# Mutations in a nanobody directed against Tetratricopeptide TPR_4

The target was Tetratricopeptide TPR_4, from the Bacteroidota/Chlorobiota group: MDRLEQLLQFYREDPDDAFTRFALAQEYWKRGEVAQALHFFEELVRDHPDYVGTYYHLARLYRELGRTEDAVRTYRQGIEVARRVGDVKSLAELQDALMALELGEA

The starting nanobody, numbered sequentially along its chain, was: EVQLVESGGGLVQPGGSLTLSCAASGFTLSDYLTAWYRQAPGKKRELVAGVLSKGRTLYMDSVKGRFTISRDNAKNSVYLQMNSLRAEDTAVYYCAAIPANPDLPDYWGQGTLVTVSS

Structure prediction before any mutation:
């Protein structure tokens, strides 16, 4: 049984679960289904704004799409959320990613 | 070292009960989707029950009302309480942890055999 099939079984039973949506977004992205990945990530920001994992990956997807302004905004939003919920690991990763993006645009 | 270790399988009469246990080490089980799967001889491995990220549970229709999945985060363990067992429940039962990161593998236990004698 493949990963997408497994995740879709969970999704059908609870479509609003943040982890399942997050895992689906990443699996679709790995398979080249970029529109689906973007859809799930953007819905997560709307429906689960405190799900910290979304921001790092969505910002990376925006960068891959050439949407640099959206990527910066998303990293900054993720930093704010990670700080508020006390997720030190995510905070460090988001800060490093934003710094790297801003330095690379010099 | 990352491990999932199942226990609790065995031989039981129809209508009987068993509790399967799965202990995780080397990672935090609640960071994953956690599930019990089973594989009967000659059949594909199928989902039996799962625990979603916020603790919500799901069940395949054939086990609904008879099986209960639970997760104990303090023990880093997941359990499957199986009641009213039937011959068709005979299978190797596997504990699985499914990551959100697509580059990480699924983690699987070695399986525990449940035999329901007819």

All structures and binding outcomes were computational predictions rather than measurements.

## Tyr33, Ile50 and Lys53

With tyrosine in place of Leu33, isoleucine in place of Gly50 and lysine in place of Ser53, the binder showed a large predicted loss in affinity relative to the starting design, which remained the reference (the best design so far). Leu33 had rested against target Phe10 and Phe19, and Ser53 against Phe19. The variant could not be placed reliably, perhaps because the larger side chains crowded this aromatic patch.

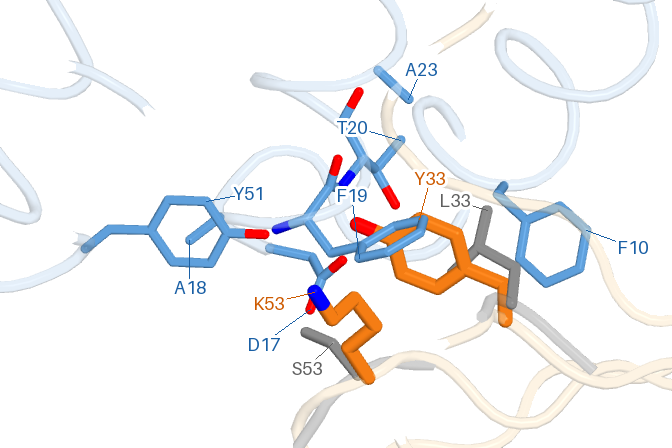
Tyrosine in place of Leu33 and lysine in place of Ser53 are overlaid on the earlier pose near target Phe10 and Phe19, with old side chains gray, new ones orange and target residues blue. These views use one predicted model apiece and draw its polar contacts as dashes; the description keeps to bonds found in a majority of the models.

## Lys56 and Asp101

Once the binder acquired lysine in place of Arg56 and aspartate in place of Asn101, the complex was predicted to be more stable. Lys56 preserved the salt bridge to target Asp14, and Asp101 the backbone hydrogen bond to target Arg3. These unchanged contacts did not explain the gain, although a negative charge near Arg3 may have helped. This variant became the reference.

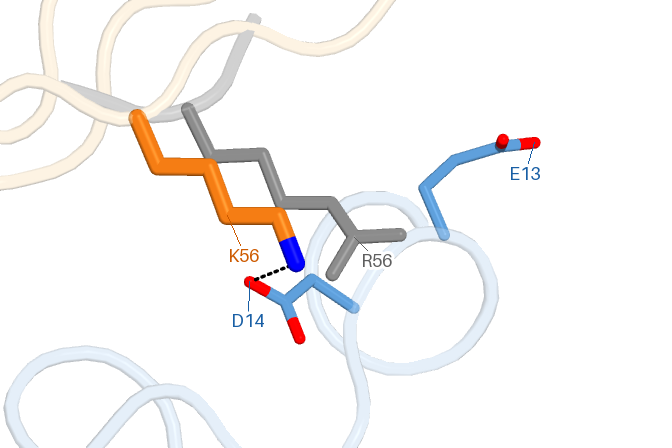
Lysine in place of Arg56 is shown beside target Glu13 and Asp14.

## Gly33 and Glu103

The variant with glycine in place of Leu33 and glutamate in place of Asp103 was predicted to bind far less tightly than the reference. No dependable pose emerged. Glycine removed a side chain that had covered target Phe10 and Phe19, plausibly a greater cost than lengthening the acidic partner of target Lys30.

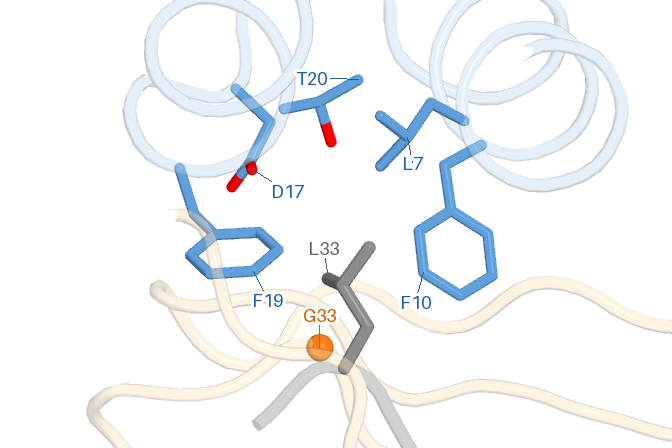
Glycine in place of Leu33 is shown near target Phe10 and Phe19.

## Phe32 and Val98

After receiving phenylalanine in place of Tyr32 and valine in place of Ile98, the binder lost predicted affinity. Either ring at position 32 only grazed target Phe19. The shorter Val98 still reached target Arg3 but no longer Gln6, and binder Leu47 lost contact with target Phe10, suggesting looser packing.

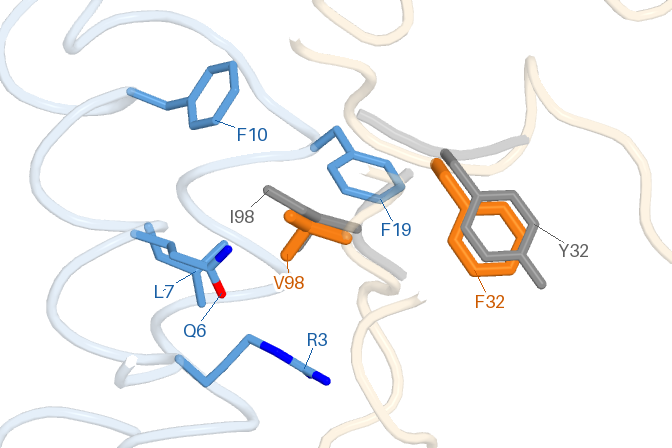
Valine in place of Ile98 and phenylalanine in place of Tyr32 appear with target Arg3, Gln6 and Phe19.

## Trp52 and Lys102

Given tryptophan in place of Leu52 and lysine in place of Pro102, the complex was expected to be much less stable. Its geometry was uncertain. Tryptophan may have been too bulky for the site of Leu52 among target Phe10, Asp14 and Asp17, while lysine put a positive charge where proline had met target Gln26 and the likewise positive Lys30.

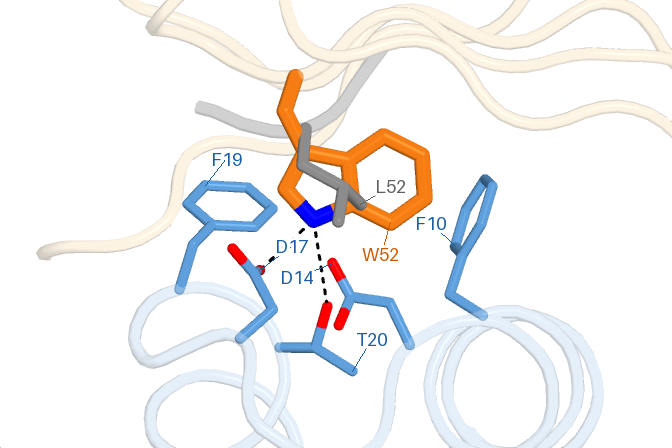
Tryptophan in place of Leu52 is shown among target Phe10, Asp14 and Asp17.

## Trp35, Leu100 and His106

The variant carrying tryptophan in place of Ala35, leucine in place of Ala100 and histidine in place of Asp106 was computed to bind far less tightly. It had no trustworthy pose. Ala35 had touched target Phe10, and Ala100 had nestled against target Phe19, Phe22 and Ala23, possibly leaving little spare room. Histidine also removed the charge that had paired with target Arg3.

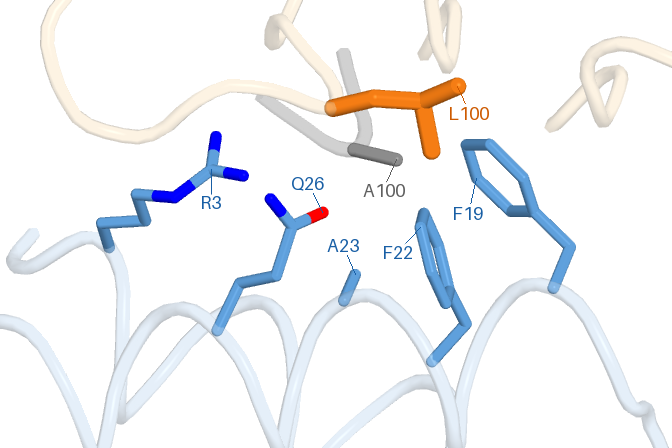
Leucine in place of Ala100 is shown by target Phe19, Phe22 and Ala23.

## Val102 and Asn106

With valine in place of Pro102 and asparagine in place of Asp106, predicted affinity fell below that of the reference. Val102 added contact with target Glu27 but lost the backbone hydrogen bond to Lys30. Asn106 hydrogen-bonded to target Arg3 and Gln6 without the former salt bridge, and binder Ile98 and Pro99 ceased to pack against Arg3. New hydrogen bonds elsewhere apparently did not compensate.

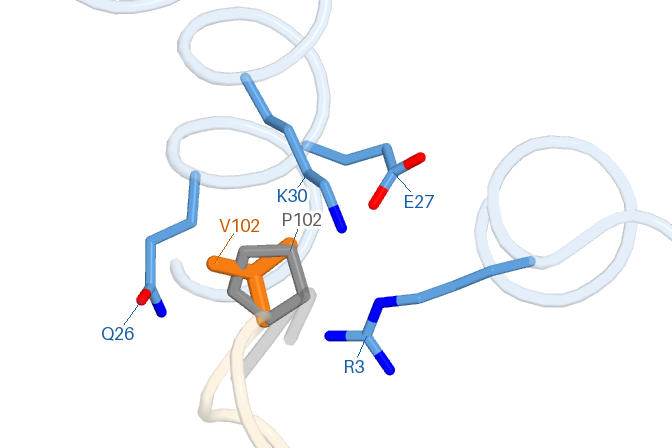
Valine in place of Pro102 appears beside target Gln26, Glu27 and Lys30.

## Ile33 and Thr53

When the binder acquired isoleucine in place of Leu33 and threonine in place of Ser53, the modelled complex became more stable. As before, position 33 met target Phe10 and Phe19 and position 53 met Phe19, although binder Ala35 lost contact with Phe10. The β-branched side chains may have fitted the rings better, but the contacts alone did not show why. Both mutations were carried forward.

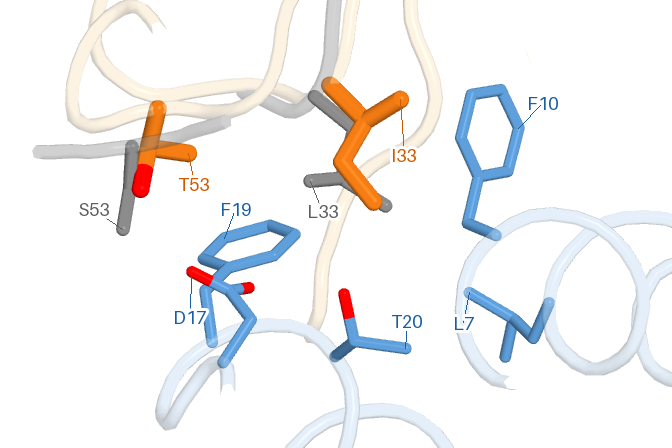
Isoleucine in place of Leu33 and threonine in place of Ser53 appear with target Phe10 and Phe19.

## Tyr50, Asn52 and Glu104

The variant with tyrosine in place of Gly50, asparagine in place of Leu52 and glutamate in place of Leu104 was predicted to bind more tightly, and became the reference. Whereas glycine had scarcely reached target Phe10, Tyr50 lay against Phe10 and Glu13 and hydrogen-bonded to the Phe10 backbone. Asn52 gave target Asp14 and Asp17 hydrogen bonds that leucine could not offer. Glu104 retained the backbone hydrogen bond to target Arg3. Filling space and satisfying polar groups may both have contributed.

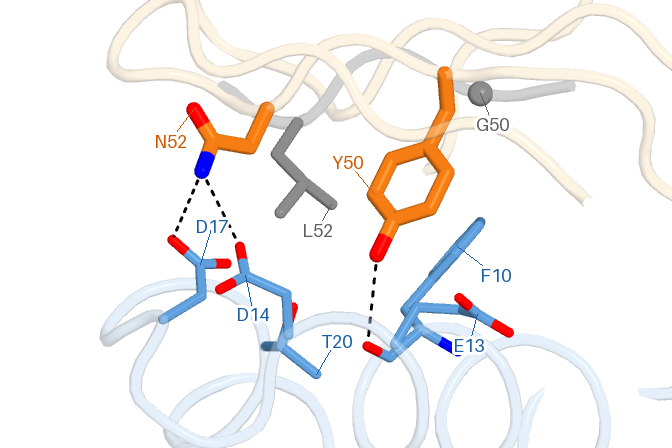
Asparagine in place of Leu52 and tyrosine in place of Gly50 appear with target Phe10, Glu13, Asp14 and Asp17.

## Gly50 and Val102

After receiving glycine in place of Tyr50 and valine in place of Pro102, the binder showed a large loss in predicted affinity. The tyrosine contacts disappeared, and Val102 again lacked the backbone hydrogen bond to target Lys30. Binder Asn52 and Lys56 also lost their respective bonds to target Asp17 and Asp14, suggesting that Tyr50 had supported its neighbours.

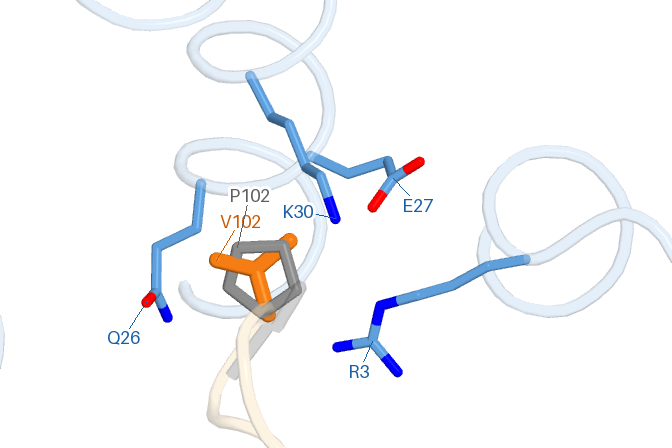
Valine in place of Pro102 is shown with target Gln26, Glu27 and Lys30.

## Trp33 and Ser98

Given tryptophan in place of Ile33 and serine in place of Ile98, the complex was predicted to be far less stable. Both isoleucines had contacted target Phe10. Crowding at position 33 and lost hydrophobic surface at 98 were plausible causes, but there was no reliable structure to support either.

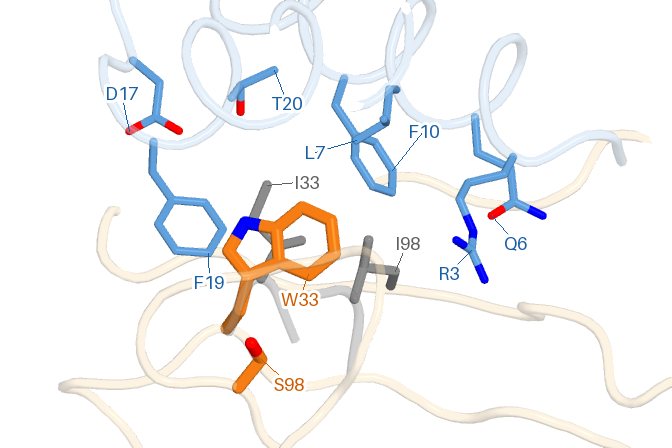
Tryptophan in place of Ile33 and serine in place of Ile98 appear near target Phe10 and Phe19.

## Val59 and Leu102

The variant with valine in place of Tyr59 and leucine in place of Pro102 was expected to bind much less tightly. Tyr59 had only brushed target Glu13, whereas Pro102 had engaged target Gln26 and Lys30, and neither replacement held a consistent contact. The binder shifted, breaking the hydrogen bonds from its Tyr50 and Asn52 to target Phe10 and Asp14.

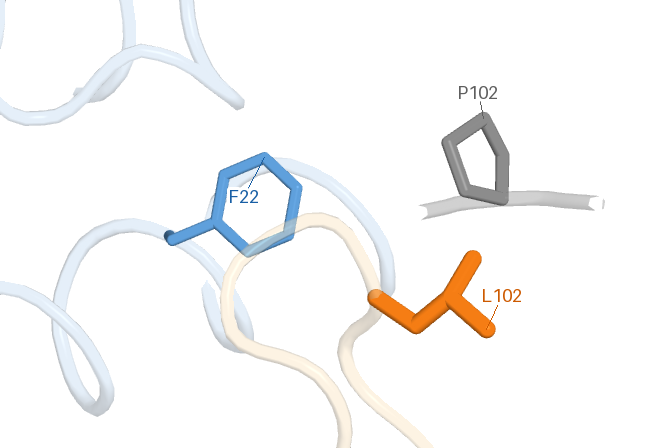
Leucine in place of Pro102 is shown with target Phe22, the earlier binder overlaid on the variant's pose.

## Arg50, Met99 and Gln106

With arginine in place of Tyr50, methionine in place of Pro99 and glutamine in place of Asp106, predicted affinity dropped steeply. The binding mode was unresolved. The mutations removed the ring beside target Phe10 together with a proline and a carboxylate that had held target Arg3, and any of these could have mattered.

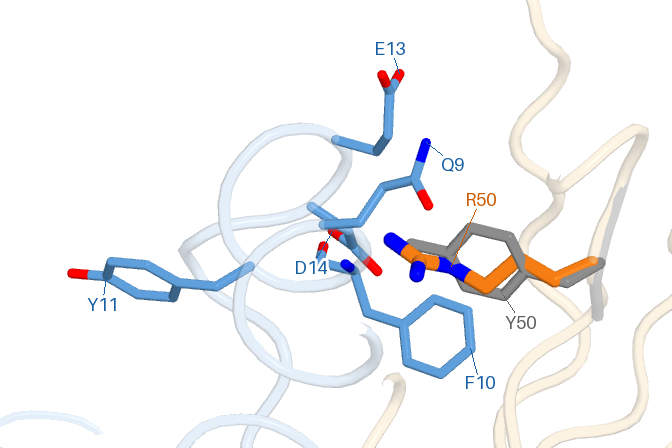
Arginine in place of Tyr50 is overlaid on the earlier pose near target Phe10 and Glu13.

## Ser31, Gly50 and Ala99

Once the binder acquired serine in place of Asp31, glycine in place of Tyr50 and alanine in place of Pro99, the modelled complex was far less stable. Position 31 remained peripheral, and Ala99 kept the backbone hydrogen bond to target Arg3 but not the packing. Removal of Tyr50 again coincided with loss of the bonds from Asn52 to target Asp17 and from Lys56 to target Asp14. A new salt bridge from binder Lys54 to Asp14 was apparently insufficient.

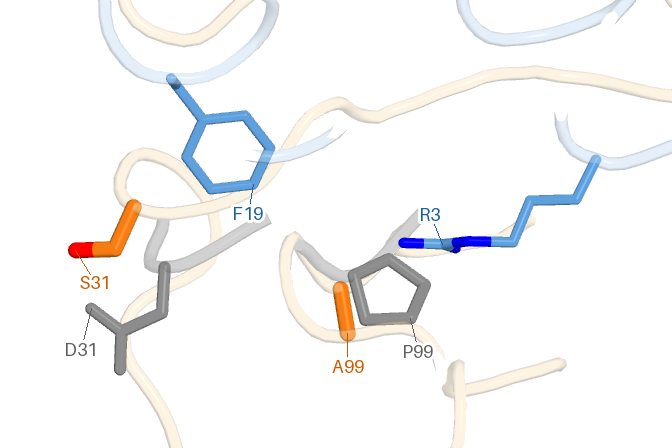
Alanine in place of Pro99 and serine in place of Asp31 appear with target Arg3 and Phe19.

## Met33 and Trp101

The variant carrying methionine in place of Ile33 and tryptophan in place of Asp101 was computed to bind far less tightly. It could not be positioned with confidence. Flexible methionine may have suited target Phe10 and Phe19 poorly, while tryptophan exchanged a negative charge near target Arg3 for considerable bulk.

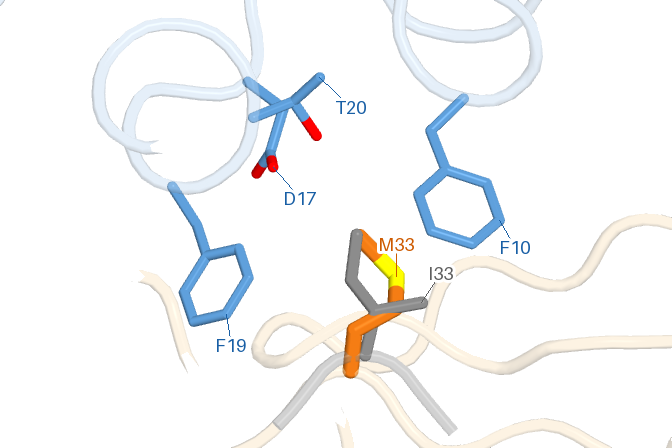
Methionine in place of Ile33 is shown beside target Phe10 and Phe19.

## Leu100 and Lys106

After receiving leucine in place of Ala100 and lysine in place of Asp106, the binder showed a large predicted loss in affinity. No credible pose was obtained. Leucine may again have overfilled the site at target Phe19, Phe22 and Ala23, and lysine would be expected to repel target Arg3, which aspartate had attracted.

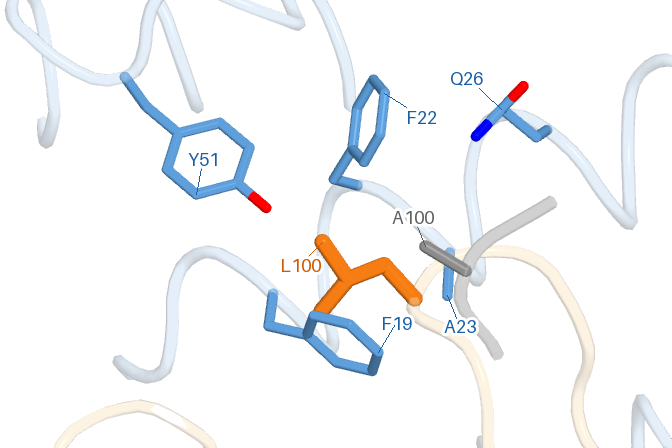
Leucine in place of Ala100 is overlaid on the earlier pose by target Phe19, Phe22 and Ala23.

## Ile53 and Arg58

Given isoleucine in place of Thr53 and arginine in place of Leu58, the complex was predicted to be much less stable. The contacts did not account for this. Ile53 still met target Phe19, and Arg58 kept the packing against target Glu13 and Asp14 while adding a hydrogen bond to the Glu13 backbone and a salt bridge to Asp14.

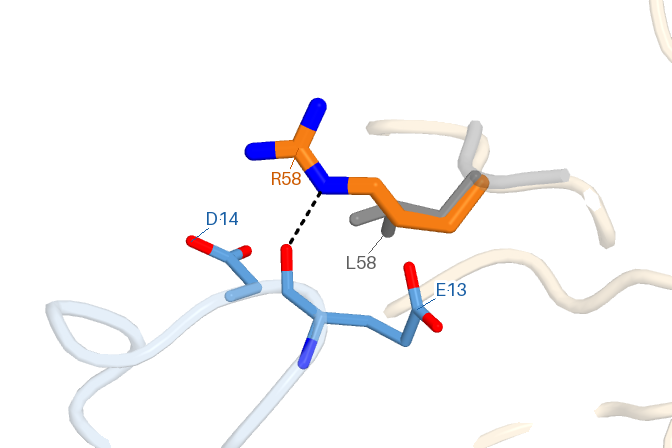
Arginine in place of Leu58 is shown beside target Glu13 and Asp14.

## The final design and the target's preferences

The best design was the variant that introduced Tyr50, Asn52 and Glu104, having inherited Ile33, Thr53, Lys56 and Asp101. It had a confidently modelled interface and was predicted to bind far better than the starting nanobody.

Its sequence was: EVQLVESGGGLVQPGGSLTLSCAASGFTLSDYITAWYRQAPGKKRELVAYVNTKGKTLYMDSVKGRFTISRDNAKNSVYLQMNSLRAEDTAVYYCAAIPADPDEPDYWGQGTLVTVSS

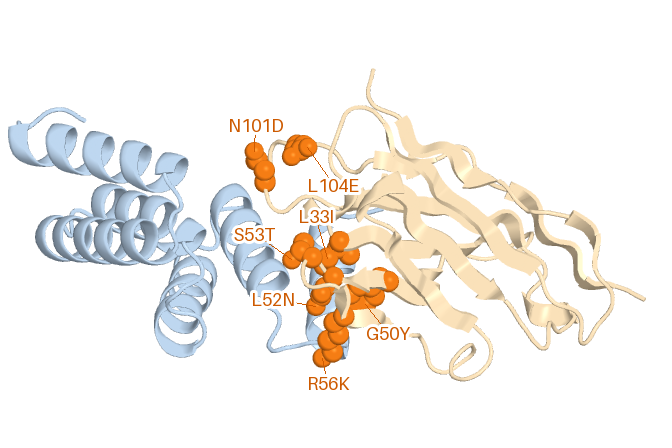
The final complex is shown with the target pale blue, the binder pale orange and side chains that differ from the start as orange spheres.

Because mutations were always combined, preferences at single positions remained inferences. Around target Phe10 and Phe19, the predictions favored compact, branched side chains at binder Ile33, Thr53 and Ile98, with Tyr50 supplying a ring and a hydrogen bond. At target Asp14 and Asp17, they favored a small hydrogen-bond donor, Asn52, supported by the positive Lys56 and the nonpolar Leu58. In CDR3, they favored keeping Pro99, the small Ala100 and Pro102, with acidic residues at 101, 104 and 106 near target Arg3 and at 103 opposite target Lys30.

The predictions disfavored variants with glycine, methionine or an aromatic residue at binder position 33, leucine at 100, or loss of Tyr50, either CDR3 proline or the charge of Asp106. They also disfavored Arg58 combined with Ile53, despite the added polar contacts.